Biochemist: The target is a bacterial rubredoxin-like domain-containing protein: MKALNLIGYGLYVITCNDGKKDNACIVNTVCQQTGKPRLVSVTINKANYTHDVVLETGKLNVNFLSEEAPFRVFKDFGFRSGRDVNKFEGKAVVRSKNGLVVLPLYINAYLSLEVKQSLDLGTHTVFLCEVTADQVFSSVPSMTYAYYHEYVKPGAPKAIPVSAAISGEAPKAASEPAAAEGKPESGAAASSAPAKKKGYVCTICGYVYEGDSLPADFVCPLCKHGAEDFVPIV

The starting nanobody, numbered sequentially along the chain, is: QVQLVESGGGLVQAGGSLRLSCAASGIAVSEANMAWYRQDPGKQRALVARILSFGAIAYDDSVKGRFTISRDNAKNTVHLQMNSLKPEDTAVYYCNAFDPSTRKSYWGQGTQVTVSS

This is the structural model for those sequences.
């Protein structure tokens, strides 16, 4: 029953554009499938507006969150529905060659992807994509789902390791603070205008479910808390 | 071989200004992703500002509108102009360079900034 909670994940911001506005969501389901050709899969919940945009346009960027990403990045991209709000309105944006947003802070790399196939899984779509561009921005370690729960989410049980920051090297392990070097950054999270709300928000981690009704057996993909911890977005 | 040397820190009263400089050798600031970080005692370094090799600039929300990152390619230096300083800006400030071609990161020794109330 709980072995599924042991699957390791990264954390990523998907950026896309519907022809009118830029949009983004947080996913943990990015995986390289092959090296030649360079194929990457991304699984997106059908309830997210980003899903509909990616399905229609066949293009997306994957922004690799680094350990410098503060909780407000998850709040900004996980709490608000992209259907009703431009998460980048009034902000200067960096764009990759495919015209899509690249986050200027809190990532260590990005990929540009072109969808080649999609597989409908009922609640989610798996997008199988070809890599069309990539760039690495820093040596700060990539954010993992485990790191997020241990150090970043509200009420996280551990403080971020100080030794990683002081020595300037990447953290070795969460339990060994004396050897680590690199330093996460405080947030320059996007802000947006007030928006009409649809969906439900996890009261534990702030993940936004963008559907009209929350399934009774729903499990938050970020914090693994059940539907009882979700409230309607006001 | 790559060295980053910060200067320009010091003691200043709240509302004052300081200009930090980062002199680089062994790496061209025009070809690197350059950043300023700051560190409070007992905490992780936090990113303050970054300028990517292709010119994109970003700031942490806590300093946006008050701090300006810039680079001088001819002198191979990066600067942080800090205006309207607050006691909360008190920290050791570090210069960071990331070389995308080698994927290596480099740090300066840090310079202390102290803002008195």
């Amino acid at each position: 029953m709980k072995a599924l909670n042991l699957i390791g994940y990264g954390l990523y911001v998907i950026t896309c554009n519907d022809g009118k506005k830029d949009n983004a969501c947080i996913v943990n389901t990015v995986c390289q499938q092959t090296g030649k050709p360079r194929l990457v899969s991304v699984t997106i919940n059908k309830a997210n507006y980003t899903h509909d945009v990616v399905l229609e346009t066949g293009k997306l960027n994957v922004n690799f969150l680094s350990e410098e990403a503060p909780f407000r990045v998850f709040k900004d991209f996980g709490f608000r529905s992209g259907r009703d709000v431009n998460k980048f309105e009034g902000k200067a944006v960096v764009r990759s060659k495919n015209g899509l947003v690249v986050l200027p802070l809190y990532i260590n790399a990005y990929l540009s992807l072109e969808v080649k196939q999609s597989l409908d899984l009922g609640t989610h779509t798996v997008f199988l994509c070809e890599v069309t561009a990539d760039q690495v921005f820093s040596s700060v370690p990539s954010m993992t789902y485990a790191y997020y729960h241990e150090y970043v989410k509200p009420g996280a049980p551990k403080a971020i390791p100080v030794s990683a920051a002081i020595s300037g090297e990447a953290p070795k392990a969460a339990s060994e603070p004396a050897a680590a070097e690199g330093k996460p950054e405080s947030g320059a999270a996007a802000s947006s205008a007030p928006a009409k709300k649809k969906g439900y928000v996890c009261t534990i981690c702030g993940y936004v479910y963008e559907g009209d009704s929350l399934p009774a057996d729903f499990v938050c993909p970020l914090c693994k808390h059940g539907a009882e911890d979700f409230v309607p977005i006001v | 071989q790559v060295q980053l040397v910060e200067s320009g820190g010091g003691l200043v009263q709240a509302g004052g200004s300081l200009r930090l400089s980062c002199a680089a050798s062994g790496i061209a600031v025009s070809e690197a992703n350059m950043a300023w970080y700051r560190q409070d005692p007992g905490k992780q370094r936090a990113l303050v500002a970054r300028i990517l090799s292709f010119g994109a600039i970003a700031y942490d929300d806590s300093v946006k509108g008050r701090f300006t990152i810039s680079r001088d390619n001819a002198k191979n230096t990066v600067h942080l102009q800090m205006n309207s300083l607050k006691p909360e800006d008190t920290a050791v400030y570090y210069c960071n360079a990331f070389d995308p071609s080698t994927r290596k990161s480099y740090w300066g020794q840090g310079t202390q900034v102290t803002v008195s109330s």

Structural biologist: Nothing here is measured; every structure and every effect on binding is a prediction.

Biochemist: The binder's R50, in CDR2, hydrogen-bonds to the backbone of target P104. Does R50D make a better binder?

Structural biologist: No, it is predicted to be far poorer, with no reliable binding pose. Aspartate is short and negative, and probably cannot replace arginine as a donor to the backbone. The starting design stays.

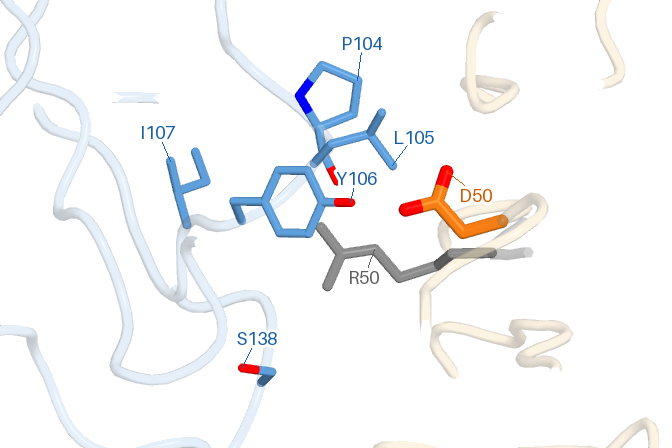
R50D near target P104, L105 and I107, with the old side chain gray, the new one orange and target residues blue. Here and below, any dashes link polar atoms that lie close in one sampled model; the text goes by what most predictions agree on, which may be fewer bonds.

Biochemist: Consider A28T in CDR1, F54N and A56V in CDR2, and R103Q in CDR3. A28 has no stable contact, F54 rests against target V94 and F137, A56 against V94, and R103 grazes target V136 and S139. Could these weaken the interaction?

Structural biologist: Unlikely; they are predicted to strengthen it, and all four carry forward. The pose shifts: V56 keeps the V94 contact, Q103 settles against V136, and binder D61 gains a salt bridge to target R72. T28 and N54 make no lasting contact. Valine may suit its nonpolar neighbor, but no single substitution can take the credit.

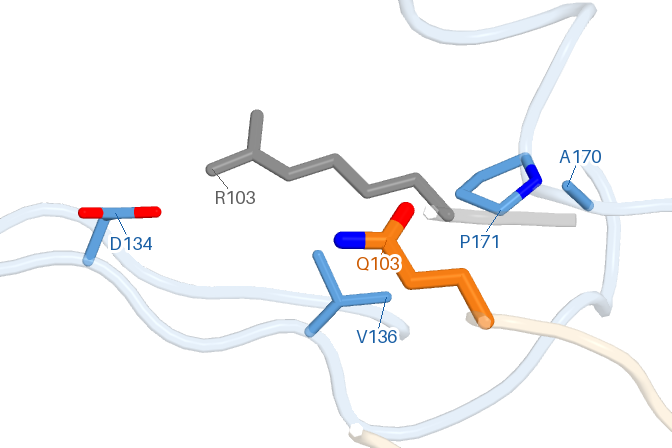
R103Q beside target D134 and V136.

Biochemist: V56 lies on target V94, Y59 in CDR2 brushes target L105, and S105 in CDR3 hydrogen-bonds to target S139. How does the V56P, Y59W, S105P mutant compare with the best design so far?

Structural biologist: It is expected to bind more weakly and is dropped. P56 and W59 keep similar contacts, but the pose moves and binder Q44 loses target A165. P105 touches S139 without a hydroxyl to bond with it, which may contribute.

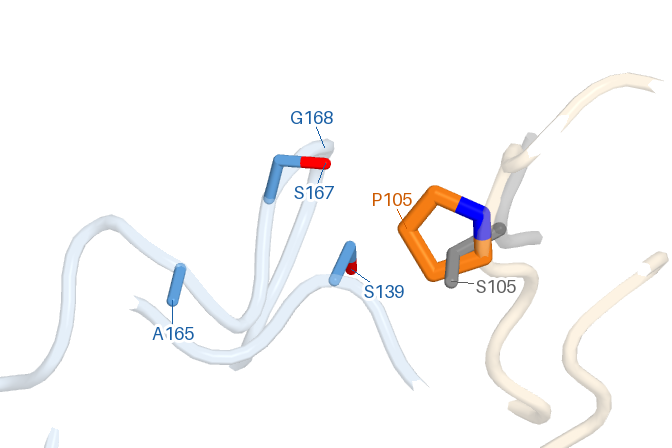
S105P near target S139 and A165.

Biochemist: Would R50Y, V56M and Y59N disrupt binding? The old residues meet target P104's backbone, V94 and, lightly, L105, respectively.

Structural biologist: Yes, predicted binding is severely disrupted, with no dependable pose, so we discard them. Losing arginine is a plausible cause, given R50D, though the other substitutions may matter too.

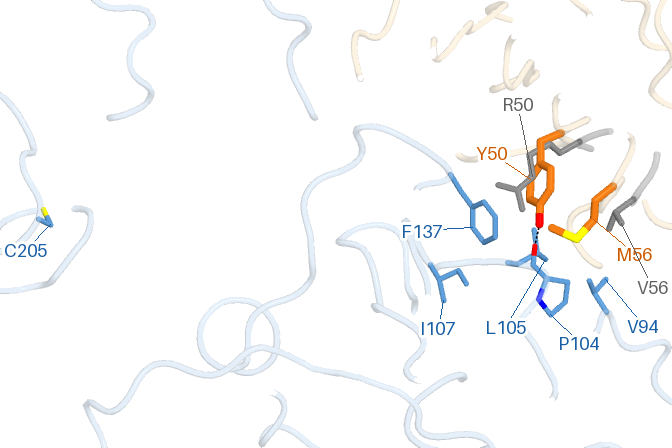
R50Y and V56M near target V94, P104 and F137.

Biochemist: I57 in CDR2 has no stable contact, while F98 in CDR3 lies along target V136, F137, S138 and S139. Is the I57L, F98W mutant a better binder?

Structural biologist: No, it is modelled as much poorer and is set aside. No convincing complex forms. Tryptophan may be too large for the space along that stretch, but I57L is not tested separately.

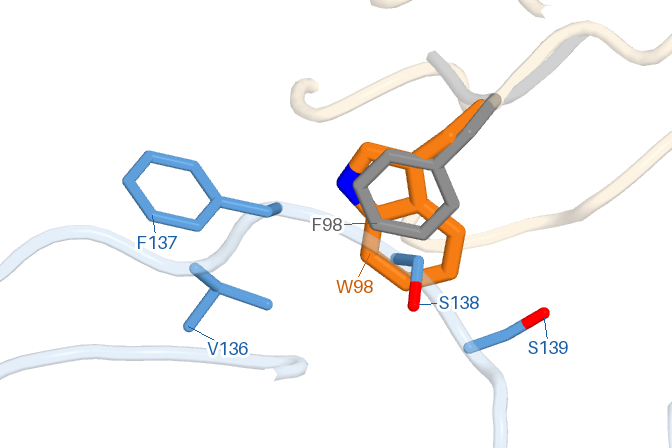
F98W beside target V136 through S139.

Biochemist: Could S30E in CDR1, I57P in CDR2 and P100L in CDR3 weaken the interaction? None of the old residues holds a steady contact.

Structural biologist: Unlikely; the model has them strengthening it, so this becomes the best design so far. The pose shifts and L100 just reaches target Q135 and V136, while E30 and P57 make no stable contact. Altered loop shape might help, but such light contacts explain little.

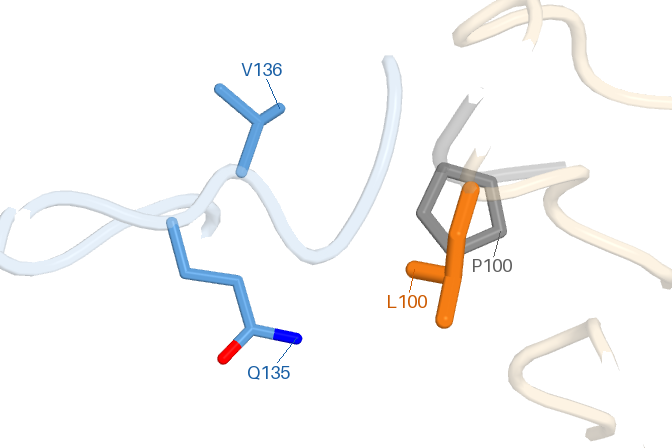
P100L near target Q135 and V136.

Biochemist: Q103 sits against target V136. How does the Q103Y mutant bind?

Structural biologist: Far more weakly, by prediction, so glutamine stays. The mutant has no credible pose. A rigid aromatic ring may not fit where the slimmer, flexible glutamine does.

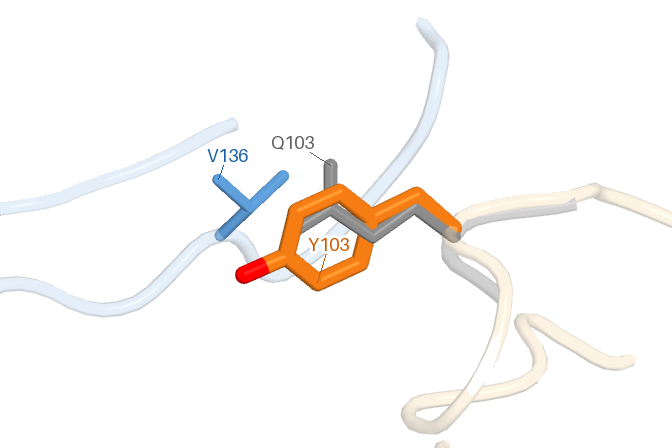
Q103Y beside target V136.

Biochemist: Would F98V, replacing the ring that spans target V136 to S139, disrupt binding?

Structural biologist: Yes, the predicted loss is large, and F98 stays. The complex cannot be modelled reliably. Valine is also hydrophobic, but probably too short to cover that stretch.

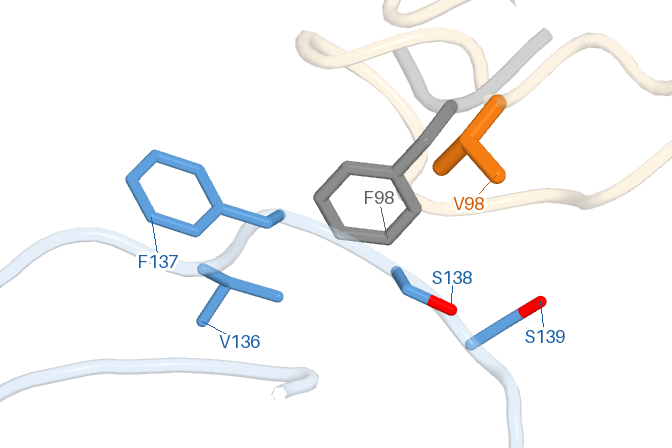
F98V beside target V136 through S139.

Biochemist: Neither E31 in CDR1 nor S101 in CDR3 keeps contact with the target. Do E31D and S101K make a better binder?

Structural biologist: Yes, it is predicted to be better, and both are kept. Neither new residue makes a steady contact. Elsewhere, binder R50 gains a salt bridge to target E68 and binder K64 a hydrogen bond to target G90's backbone, although binder D61 comes near the like-charged target D76. The benefit seems indirect.

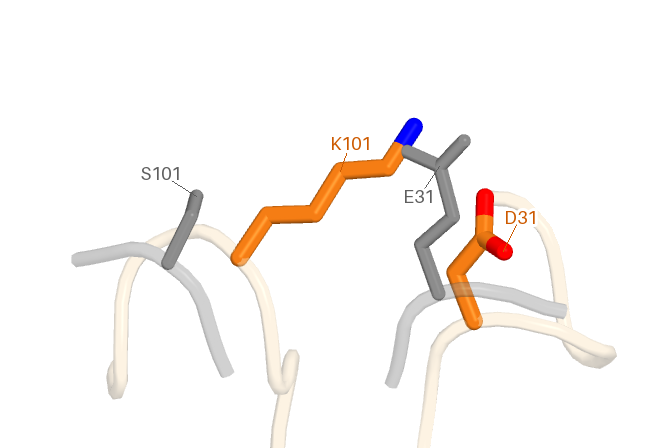
E31D and S101K, with no target residue close enough to draw.

Biochemist: L52 in CDR2 nestles against target V94 and F137, and Q103 against V136. Could L52F with Q103K weaken the interaction?

Structural biologist: Yes, it is expected to weaken greatly, and the pair is dropped. No pose is trustworthy. Phenylalanine may crowd a patch that leucine already fills, though the lysine could share the blame.

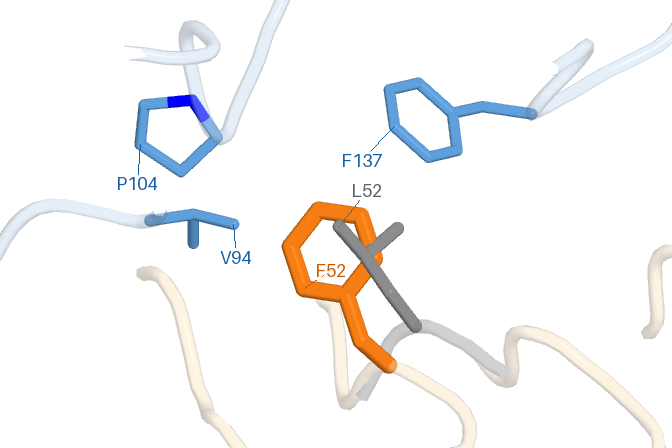
L52F near target V94, P104 and F137.

Biochemist: A58 in CDR2 touches target P104 and L105, F98 covers target V136 to S139, and S105 bonds to S139. How does the A58V, F98Y, S105Y mutant compare?

Structural biologist: Its computed binding is far weaker, without a reliable pose, so it is not kept. Each substitution adds bulk at an existing contact, which suggests crowding, and the serine's hydrogen bond may be lost too.

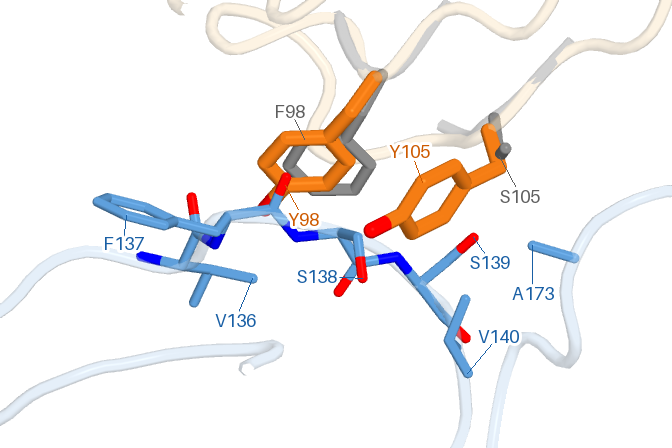
F98Y and S105Y near target V136 through V140.

Biochemist: Y59 only skims target L105. Would Y59V disrupt binding?

Structural biologist: No, it enhances predicted binding and carries forward. V59 skims L105 too, so the contacts don't explain the gain. Perhaps valine, which favors strands, supports the local backbone.

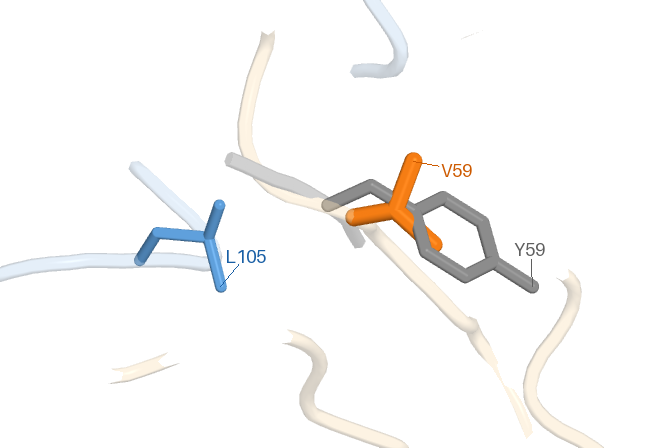
Y59V beside target L105.

Biochemist: N54 now grazes target V94, and Q103 still rests on V136. Is the N54D, Q103K mutant a better binder?

Structural biologist: No, it is predicted to be poorer, so neither stays. D54 and K103 keep the same contacts. Both put a charge beside a nonpolar valine, which may be costly. Since a pose survives here with Q103K, L52F looks more suspect in the earlier pair.

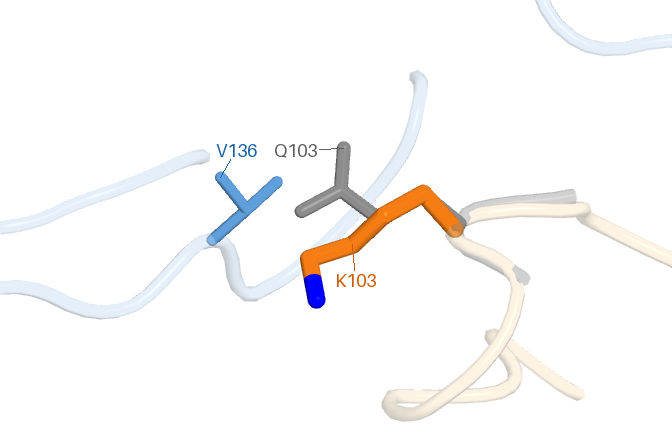
Q103K beside target V136.

Biochemist: V59 lightly touches target L105, and the binder's K104 in CDR3 has no stable contact. Could V59Y with K104R weaken the interaction?

Structural biologist: Yes, the model says it does, and both are dropped. Y59 still brushes L105 and R104 gains nothing, while binder R50 loses its bond to target P104's backbone. That agrees with valine being preferred at 59, though K104R may contribute.

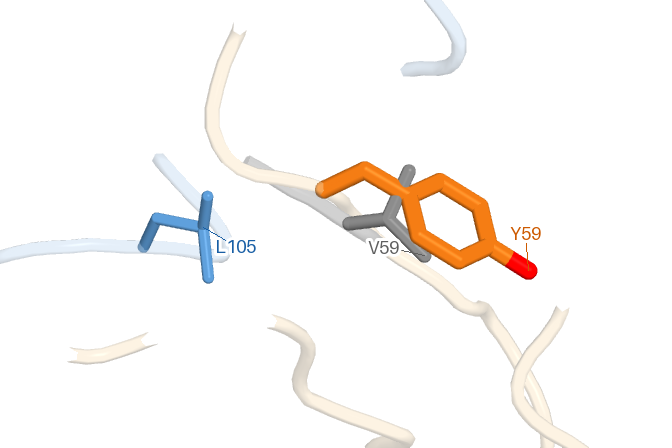
V59Y beside target L105.

Biochemist: N33 in CDR1 hydrogen-bonds to target F137's backbone, A58 meets target P104 and L105, V59 grazes L105, and F98 spans target V136 to S139. How does the N33D, A58M, V59I, F98L mutant bind?

Structural biologist: Much more weakly, according to the prediction, and it is discarded. There is no dependable pose. Aspartate lacks asparagine's amide donor and methionine may crowd the alanine site, but the effects cannot be separated.

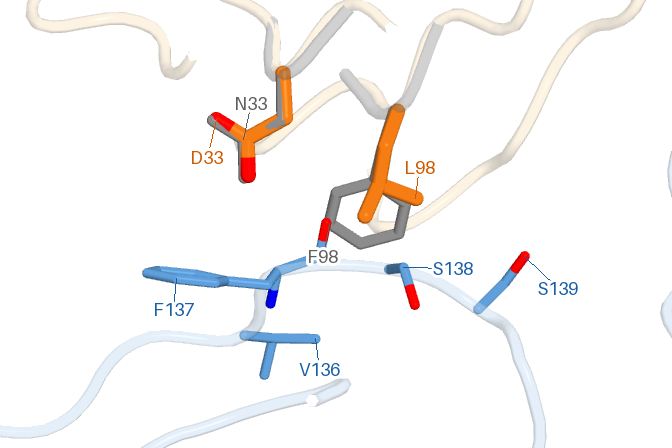
F98L and N33D near target V136 through S139.

Biochemist: Would F98L alone, at that same contact with target V136 to S139, disrupt binding?

Structural biologist: Yes, predicted binding falls sharply, so F98 stays. L98 still touches V136, F137 and S138, but no longer S139. As with valine, a smaller aliphatic side chain seems unable to replace the flat ring.

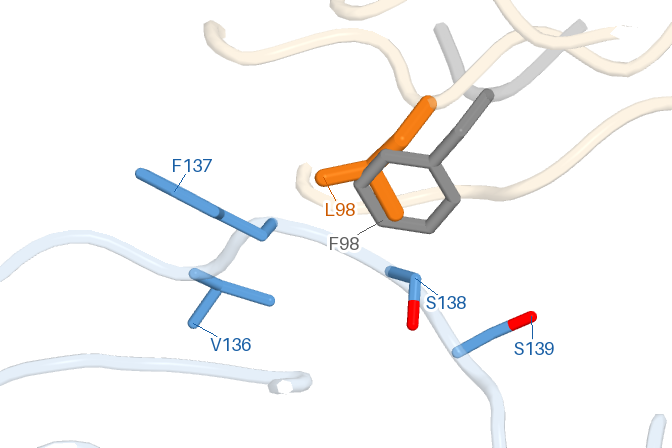
F98L beside target V136 through S139.

Biochemist: Which design is best overall?

Structural biologist: The one carrying A28T, S30E, E31D, F54N, A56V, I57P, Y59V, P100L, S101K and R103Q. It is predicted to bind far better than the start, with a confidently modelled interface: QVQLVESGGGLVQAGGSLRLSCAASGITVEDANMAWYRQDPGKQRALVARILSNGVPAVDDSVKGRFTISRDNAKNTVHLQMNSLKPEDTAVYYCNAFDLKTQKSYWGQGTQVTVSS

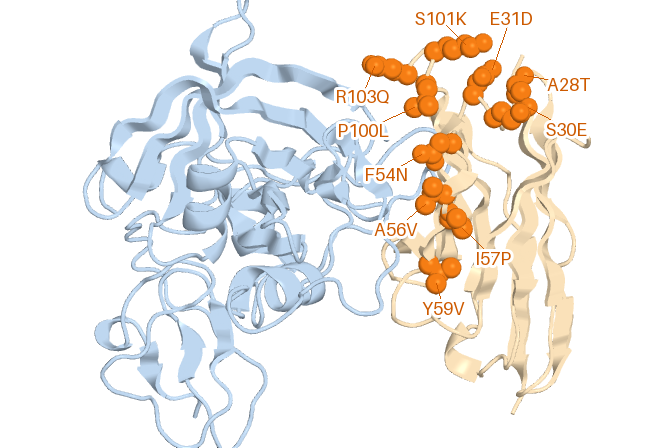
The final complex, with the target pale blue, the binder pale orange and side chains that differ from the start as orange spheres.

Biochemist: What does this target want from a binder?

Structural biologist: The predictions favor phenylalanine at binder 98, along target V136 to S139, and arginine at 50, bonding to the backbone of target P104 and I107; both have support from single substitutions. Around F98 they favor neutral polar residues: N33 for target F137's backbone, Q103 against V136 and S105 for S139. The target's nonpolar patch of V94, P104, L105 and F137 appears to suit the binder's modest hydrophobic L52, V56 and A58, with valine preferred to tyrosine at 59.

The framework contributes too, though it is never varied here. Binder Y37 bonds to target E68, L47 lies against target L105 and Y106, D60 and D61 pair with target R72, and R45 and Y94 flank target I166.

The predictions argue against replacing R50 or F98 and against tyrosine at 103. Less certainly, since these changes come in groups, they disfavor extra bulk at 52 or 58, losing the serine at 105, and charges beside target V94 or V136. The predicted gains come from changing peripheral positions while keeping the central contacts.